A nanobody against a Bacillota sucrose-6-phosphate hydrolase

A tryptophan on one of the target's strands offers its broad ring to several nanobody side chains at once. The target is a sucrose-6-phosphate hydrolase from Bacillota, possibly just one domain of the enzyme. All structures and binding outcomes here are computed, and none is measured.

Target sequence: MRQWTRQERYRILHDPQELWDMHEKISKSNYRQSFHIQPITGLLNDPNGFVWHDNKWHLFYQWCPWGAVHGLKYWYHIVSKDLVTWKNLGVCIMPDREYDNKGAYSGSAMPIGDSLYLYYTGNHRDEDWTRRSYTCLAKLKDDGWVEKYPLPLFGPNPKYSEHQRDPKIFM

Starting nanobody: DVQLQESGGGLVQAGGSLRLSCAASGSLSLYFNVGWWRQAPGKEREFVARINSDGGTLLADSVKGRFTISIDSAENTLALQMNRLKPEDTAVYYCFARFAGDYWGQGTQVTVSS

In silico complex, binder last:
Amino acid sequence: MRQWTRQERYRILHDPQELWDMHEKISKSNYRQSFHIQPITGLLNDPNGFVWHDNKWHLFYQWCPWGAVHGLKYWYHIVSKDLVTWKNLGVCIMPDREYDNKGAYSGSAMPIGDSLYLYYTGNHRDEDWTRRSYTCLAKLKDDGWVEKYPLPLFGPNPKYSEHQRDPKIFM
Amino acid sequence: DVQLQESGGGLVQAGGSLRLSCAASGSLSLYFNVGWWRQAPGKEREFVARINSDGGTLLADSVKGRFTISIDSAENTLALQMNRLKPEDTAVYYCFARFAGDYWGQGTQVTVSS
Repeated sequence: MRQWTRQERYRILHDPQELWDMHEKISKSNYRQSFHIQPITGLLNDPNGFVWHDNKWHLFYQWCPWGAVHGLKYWYHIVSKDLVTWKNLGVCIMPDREYDNKGAYSGSAMPIGDSLYLYYTGNHRDEDWTRRSYTCLAKLKDDGWVEKYPLPLFGPNPKYSEHQRDPKIFM
Repeated sequence: DVQLQESGGGLVQAGGSLRLSCAASGSLSLYFNVGWWRQAPGKEREFVARINSDGGTLLADSVKGRFTISIDSAENTLALQMNRLKPEDTAVYYCFARFAGDYWGQGTQVTVSS
């Protein structure tokens, strides 16, 4: 496979047809494992949260629509009552804010009271590609949708390598 | 960009049925989530039902067993079949789609008379 450019790795997924076209190409090459959850797949290497809440297990993981390359990331949400059968709920955190315009990176999920909160790293790139990261908050609502808080909890965080860590919960 | 248009609303007697449809400018089967929300006068908009592109569904407890959500790929429409309607189902119903952003329809009125 050819090496992806920076623009290709970080472009926003605007058109569902692009995802379908890429899925068709990849399914001829084994893409189906990265699109359908497997218990022993590399998806378990990137979990952002794994918690019991509202009578089910919730698993959140980073998902890159452009395949197995480092780039633009979303959070994908799946649930299970028995840890054996999983239901895909789809993308729940998108890079649709200034503070996460180049990705929703690693984080955690924390039940507090009757609510489930999602802490994540917002990856921001300036026009000159200077990286800034933010510690961001979202909430899983009773209707099963995730809603972001309008502003980050912290940030910009101190500069680190691109492999820098998930936010810690200080509760 | 994504455009959503609801249809099928109207007046129906309690116990009756109604089928809502939502047409989209792009293929609905390719969105991460599509669904229905509703808003009664003076109340906040509330979740009704959603379906993911892989066929996974979630319905609000208040409509489970009465409502069914589906995608008609041939017509490229999201449908909400509403059976055994109650007066408390009276609301404006909104089609919703999520992909790289959130998209809403204009809404269609459903009125359930006793």

Numbering is sequential along each chain and follows no antibody scheme. The tryptophan is the target's Trp145, next to Asp143 in a loop. The site also includes strand residues Lys87 to Val91 and a stretch from Leu13 to His23 that runs from loop into helix. Every swap is in the nanobody, and each mutant is compared with the current lead, initially the starting design.

We begin with Arg98→Tyr in CDR3, where the arginine lies against target Met94 and Trp145. The mutant ranks lower and is dropped. It cannot be placed confidently on the target, so there are no new contacts to read. Perhaps a rigid ring fits poorly where a flexible chain can follow the surface.

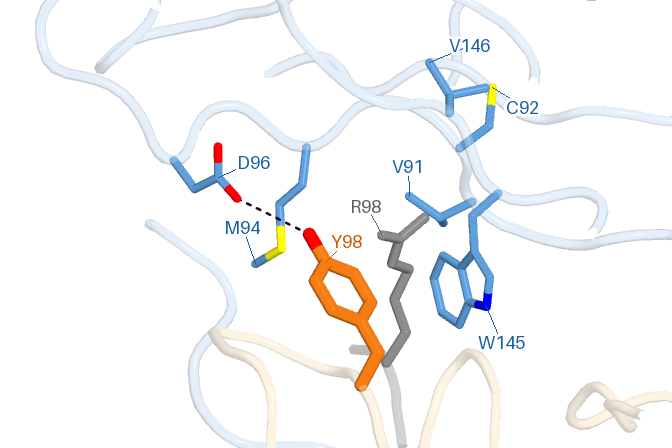
Arg98→Tyr near target Met94 and Trp145, with the old side chain gray, the new one orange and target residues blue. Dashes in these pictures mark polar contacts in a single prediction; the text goes by what most predictions agree on, which may be fewer bonds.

In Tyr31→Glu + Arg50→Val, the CDR1 tyrosine rests on target Pro16, while the CDR2 arginine touches Trp145 and hydrogen-bonds to the backbone of Gly144. Predicted binding is weaker, with no reliable pose. Glutamate lacks the ring and valine cannot make that side-chain bond, so either swap could be responsible.

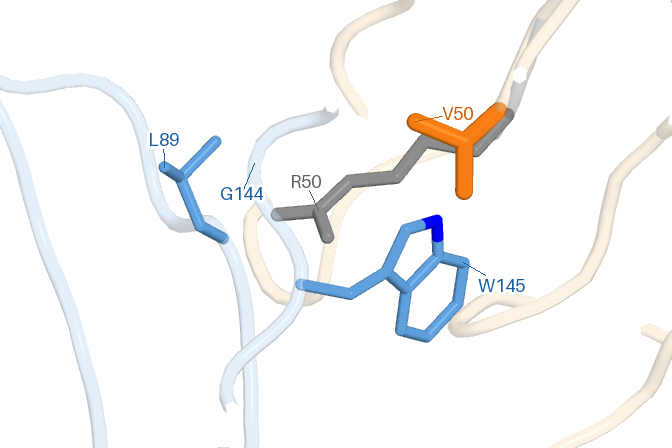
Arg50→Val, overlaid on the earlier design's pose, beside target Leu89, Gly144 and Trp145.

Asp54→Asn alters a CDR2 residue that hydrogen-bonds to target Asn88. Predicted affinity decreases, and the binding position is again uncertain. The two side chains are nearly the same shape, which suggests that the charge matters, or having both oxygens available to accept hydrogen bonds.

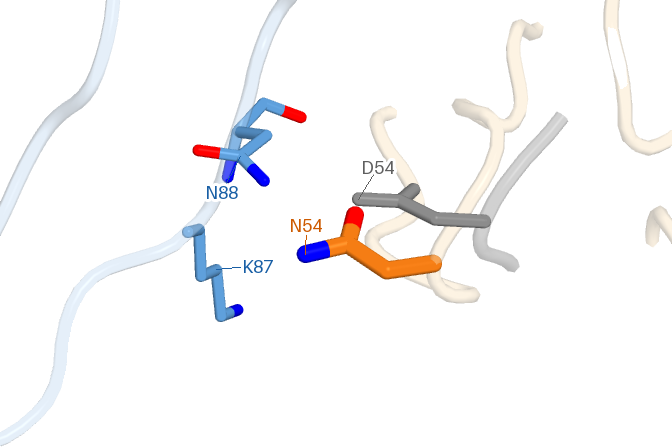
Asp54→Asn beside target Lys87 and Asn88.

Phe99→Leu replaces a CDR3 ring lying along target Leu13, His14, Asp15 and Pro16. The modelled interaction gets stronger, and this becomes the current lead. Leucine keeps Leu13, His14 and Pro16, while nanobody Arg50 loses its bond to Gly144 and Asn52 its packing against Leu89. These losses do not explain a gain, though a smaller nonpolar group may sit more comfortably here.

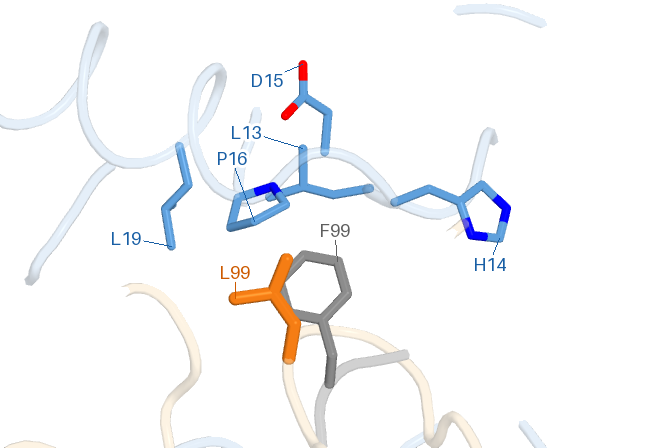
Phe99→Leu alongside target Leu13 to Pro16 and Leu19.

Next is Asn33→Glu + Leu99→Phe. The CDR1 asparagine bonds to the backbone of target Leu89 and touches Trp145, and the leucine meets Leu13, His14 and Pro16. This mutant ranks lower. Glu33 finds no stable partner, while Phe99 contacts target Leu13, Asp15, Pro16 and Leu19. Undoing the previous swap probably costs something, so the glutamate's share is unclear.

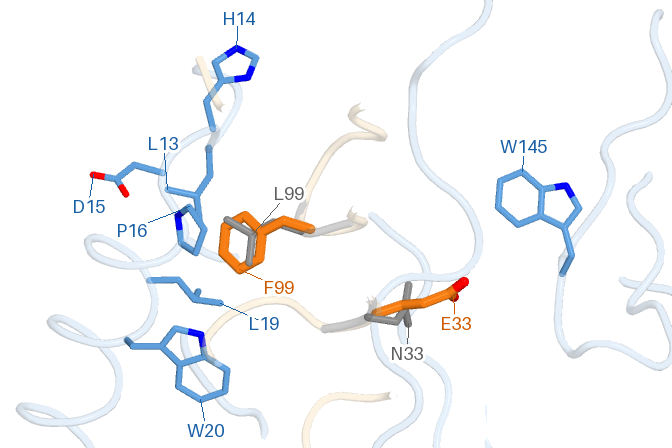
Asn33→Glu + Leu99→Phe with target Leu13 to Pro16, Leu19, Trp20 and Trp145.

Leu30→His + Ala100→Ser changes CDR1 and CDR3 together. The leucine touches target Pro16, Gln17 and Trp20, and the alanine touches Leu13 and Tyr74. Their backbones hydrogen-bond to Trp20 and Tyr74, respectively. Predicted affinity increases sharply, and both swaps are carried forward. His30 stays against Pro16 and Trp20, Ser100 hydrogen-bonds to target His14, and nanobody Phe32 now reaches Trp145. A flat ring beside tryptophan and a hydroxyl beside histidine are both plausible benefits, but the pair cannot be separated.

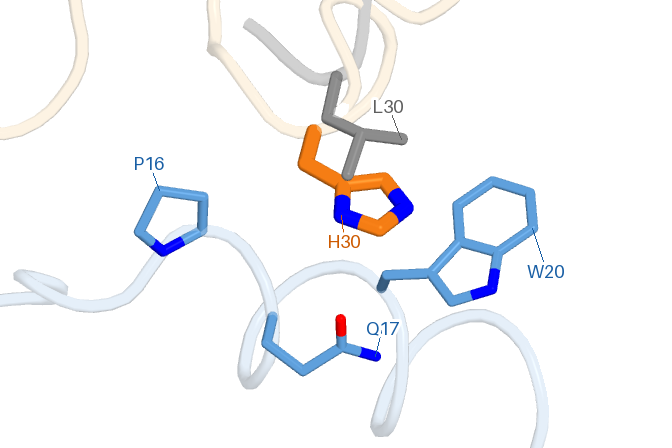
Leu30→His beside target Pro16, Gln17 and Trp20.

With Asn52→Ser + Leu99→Ile, the CDR2 asparagine starts out bonded to the backbone of target Asn88 and Leu89, and the leucine spans Leu13 to Pro16. Predicted binding is much weaker. Serine keeps only the Asn88 bond, and isoleucine only Leu13 and Pro16. Serine's shorter reach and isoleucine's branch near the backbone could each loosen the fit.

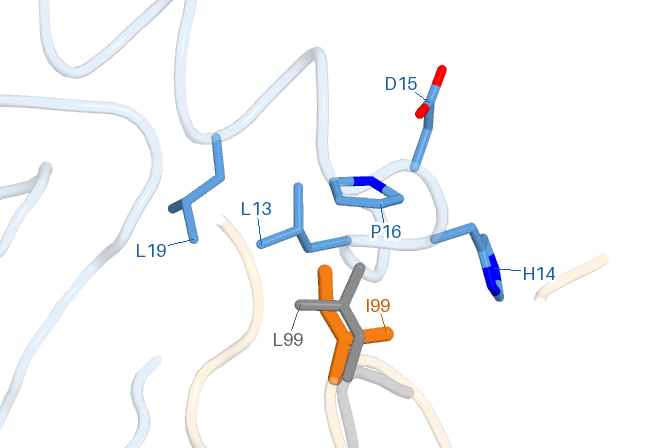
Leu99→Ile alongside target Leu13 to Pro16 and Leu19.

Tyr31→Met changes only the residue resting on target Pro16. The mutant ranks far lower, and no trustworthy pose emerges. Aromatic faces often stack well against proline, and a flexible methionine may be a poor substitute despite being hydrophobic.

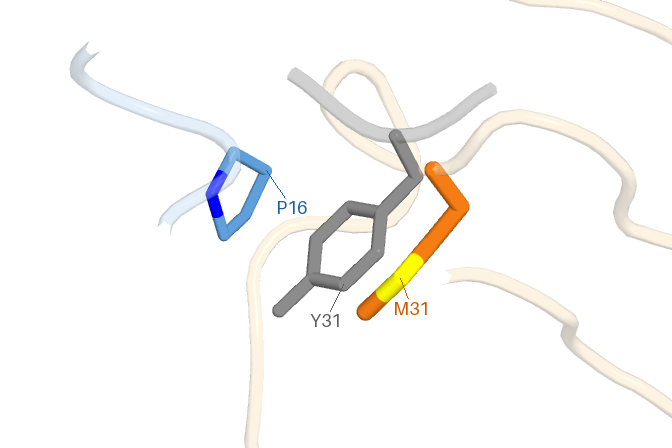
Tyr31→Met beside target Pro16.

Ser53→Leu enlarges a CDR2 residue that touches target Ile40. Predicted affinity increases, giving a new current lead. Leucine retains Ile40 and extends to Leu19, Trp20 and His23 on the helix. Nanobody Phe32 and Asp54 also reach Ile40, although Arg50 loses packing against Asp143 and Arg98 against Met94. The likely benefit is covering a largely nonpolar helix face that serine cannot reach.

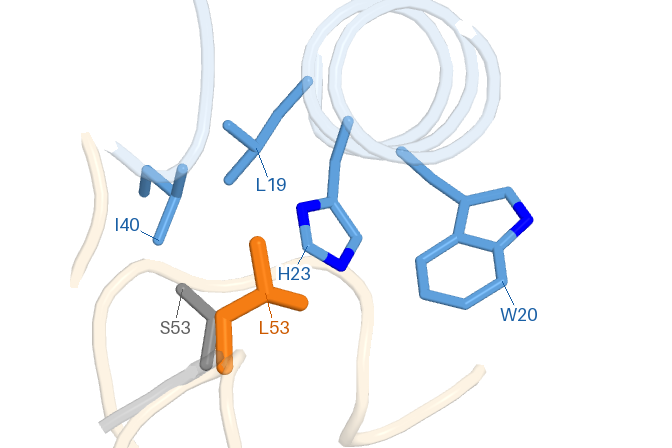
Ser53→Leu among target Leu19, Trp20, His23 and Ile40.

In Asn33→Ser + Gly56→Val, the asparagine by now only grazes target Trp145, and the CDR2 glycine has no consistent contact. The modelled interaction gets stronger, and both swaps join the current lead. Ser33 settles against Trp145, while Val56 brushes Lys87, Asn88 and Leu89. Nanobody Asp54 gains a bond to His23, Arg98 regains Met94, and the Ile40 contacts disappear. A smaller residue may suit the space beside Trp145, or valine may reshape the loop, and neither can take sole credit.

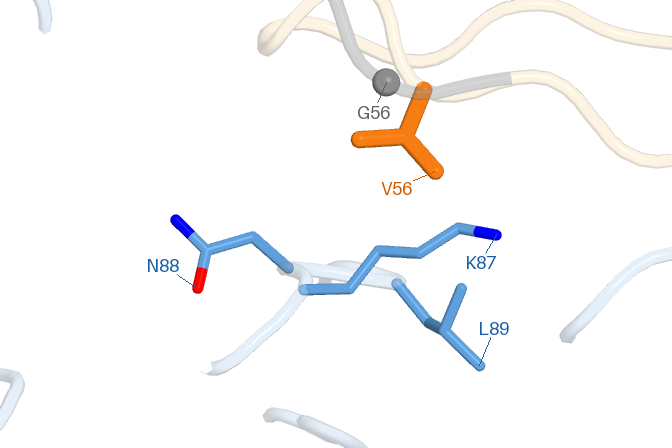
Gly56→Val near target Lys87, Asn88 and Leu89.

Asp54→Leu + Leu99→Glu replaces an aspartate now bonded to target His23, Tyr76 and Asn88, together with the leucine along Leu13 to Pro16. Predicted affinity decreases steeply. Leu54 touches Ile40 and Asn88 without hydrogen bonding, Glu99 merely skims His14 and Met94, and nanobody His30 and Tyr31 leave the helix. Both swaps look mismatched, one putting a hydrocarbon among polar partners and the other a charge on a partly nonpolar patch near target Asp15.

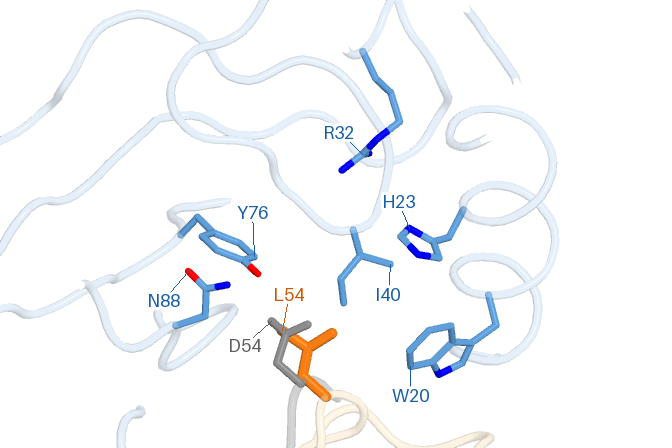
Asp54→Leu with target His23, Ile40, Tyr76 and Asn88.

Tyr31→Trp + Asn52→Ser revisits the ring on target Pro16 and the amide bonded to the Asn88 and Leu89 backbone. The modelled interaction gets much weaker. Trp31 still meets Pro16, but Ser52 only touches Leu89, and the nanobody shifts so that its Phe32 and Ser33 lose Trp145. Both mutants containing Ser52 fare badly, which casts suspicion on it without clearing the bulkier ring.

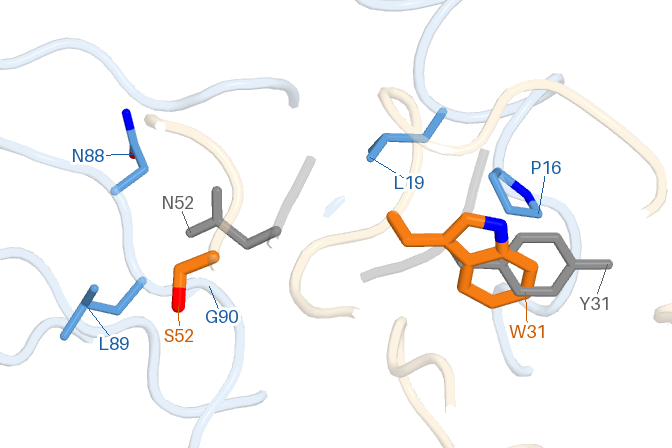
Tyr31→Trp + Asn52→Ser with target Pro16, Asn88 and Leu89.

Leu99→Gln puts an uncharged polar group in place of the leucine covering target Leu13 to Pro16. Predicted binding is far weaker. Glutamine makes only glancing contact with His14, and the pose moves. Nanobody Ser29 and His30 form new bonds to Gln17 and Asp15, but His30 loses Pro16 and Trp20, and Tyr31 loses Pro16. Since this happens without added charge, the loss of nonpolar packing is the likelier cause.

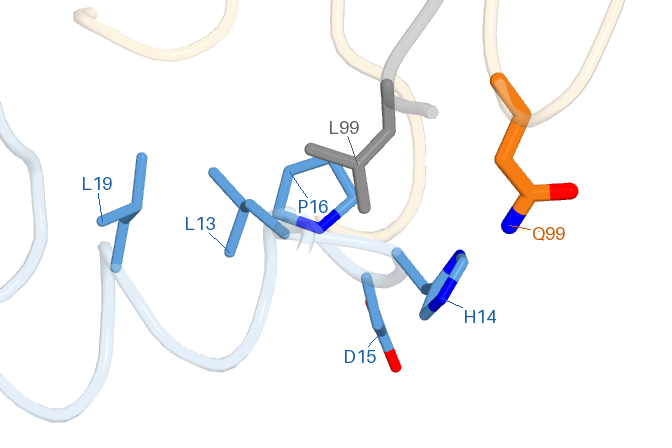
Leu99→Gln alongside target Leu13 to Pro16 and Leu19.

Phe32→Thr shrinks a CDR1 residue nestled among target Leu19, Trp63, Tyr74, Val91 and Trp145. The mutant ranks much lower. Threonine scarcely reaches Leu19 and Val91, and nanobody Asp54 loses its bond to His23. Nanobody Trp37 and Arg50 gain contact with Trp145, but this apparently cannot make up for an underfilled hydrophobic pocket.

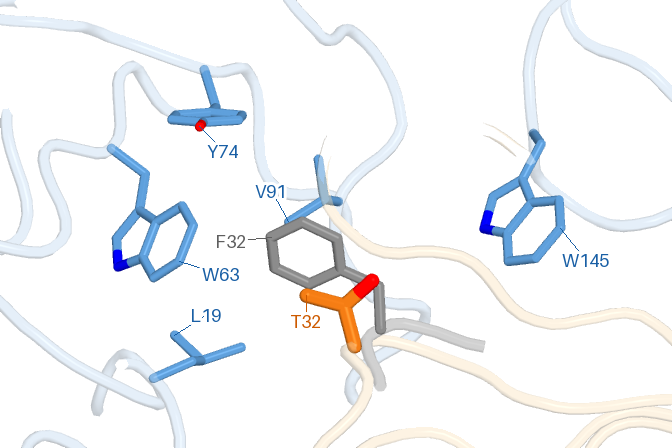
Phe32→Thr among target Leu19, Trp63, Tyr74, Val91 and Trp145.

His30→Ile + Asn52→Leu exchanges the ring against target Pro16 and Trp20 and the amide bonded to the Asn88 and Leu89 backbone. Predicted affinity decreases greatly, and the complex cannot be modelled with confidence. Leucine's side chain cannot supply those hydrogen bonds, and isoleucine may fit the helix less well, but their effects remain entangled.

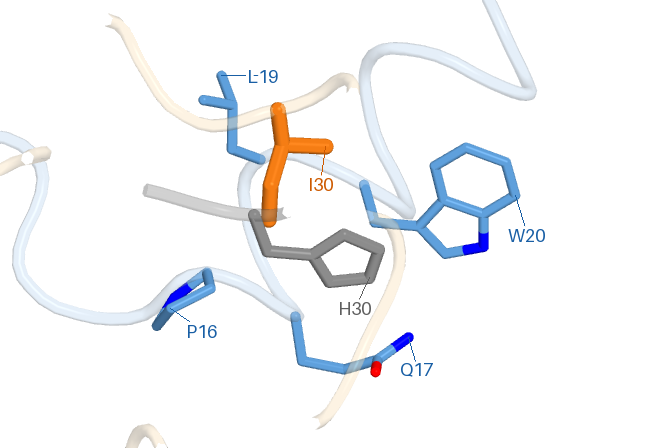
His30→Ile beside target Pro16, Gln17, Leu19 and Trp20.

Leu58→Ser shortens a CDR2 side chain that leans on target Asp143. The modelled interaction gets weaker. Serine hardly touches Asp143, and the pose shifts, taking nanobody Phe32 off Tyr74 and Trp145, and Ser33 off Trp145. Leucine's bulk may brace the nanobody so that its central contacts stay aligned.

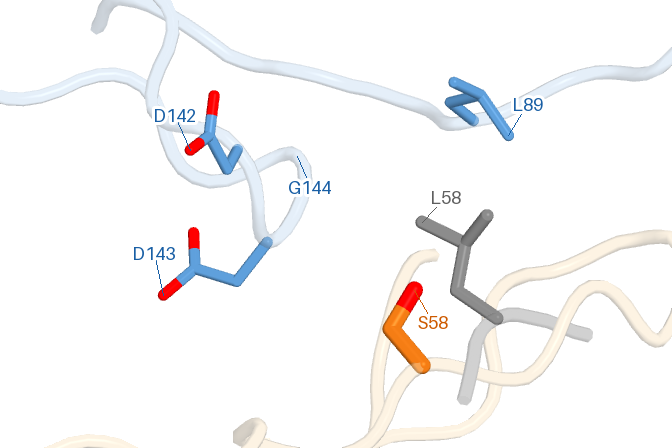
Leu58→Ser near target Leu89, Asp142, Asp143 and Gly144.

Phe32→Met puts a flexible nonpolar chain in place of the ring among target Leu19, Trp63, Tyr74, Val91 and Trp145. Predicted binding is much weaker. Methionine keeps Leu19, Trp63 and Val91 but misses Tyr74 and Trp145, and nanobody Asn52 loses its bond to Asn88. Taken with threonine, this suggests that the pocket needs a broad aromatic ring as well as hydrophobicity.

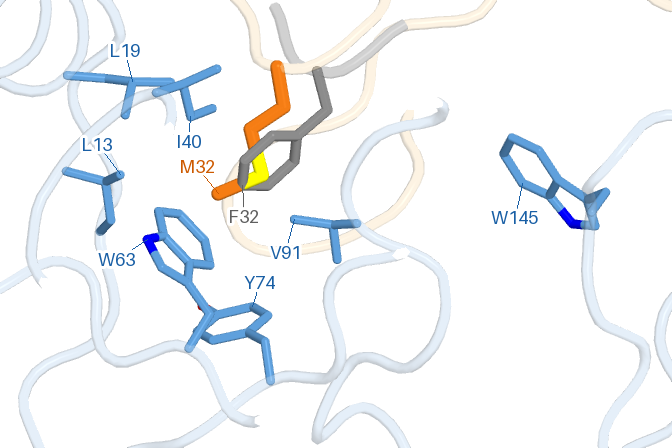
Phe32→Met among target Leu19, Trp63, Tyr74, Val91 and Trp145.

The best design overall is the current lead, carrying Leu30→His + Asn33→Ser + Ser53→Leu + Gly56→Val + Phe99→Leu + Ala100→Ser. It ranks far higher than the start and its interface is predicted with confidence, though whether it really binds is unknown.

Final nanobody: DVQLQESGGGLVQAGGSLRLSCAASGSLSHYFSVGWWRQAPGKEREFVARINLDGVTLLADSVKGRFTISIDSAENTLALQMNRLKPEDTAVYYCFARLSGDYWGQGTQVTVSS

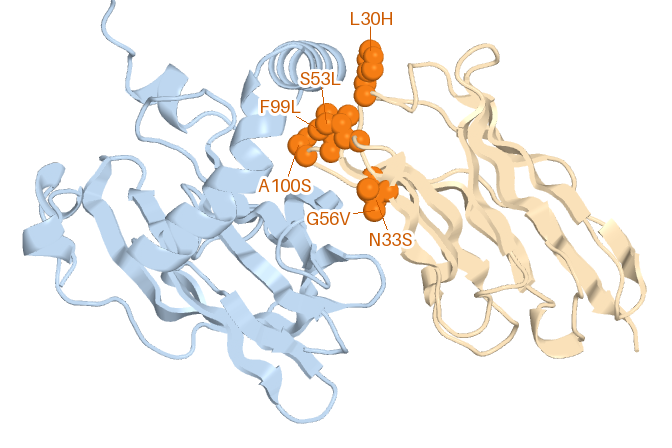
The final complex, with the target pale blue, the nanobody pale orange and side chains that differ from the start as orange spheres.

The predictions favor a binder built around nonpolar packing. They want a phenylalanine ring at nanobody position 32, in the pocket bordered by target Trp63, Tyr74 and Trp145, and tyrosine at 31 against Pro16. They favor leucine at 99 along target Leu13 to Pro16, at 53 on the helix face around Trp20, and at 58 against Asp143, with arginine at 98 beside Met94 and Trp145.

Polar groups are favored where they have partners: nanobody Asp54 with target His23, Tyr76 and Asn88, and probably Asn52 and Arg50 with the target backbone, although those two are changed only in pairs. Nanobody His30, Ser33, Val56 and Ser100 also belong to the favored design, with their separate contributions unresolved. The predictions argue against giving up the rings at 31 and 32, putting polar side chains at 99, shrinking 58, or removing the carboxylate at 54.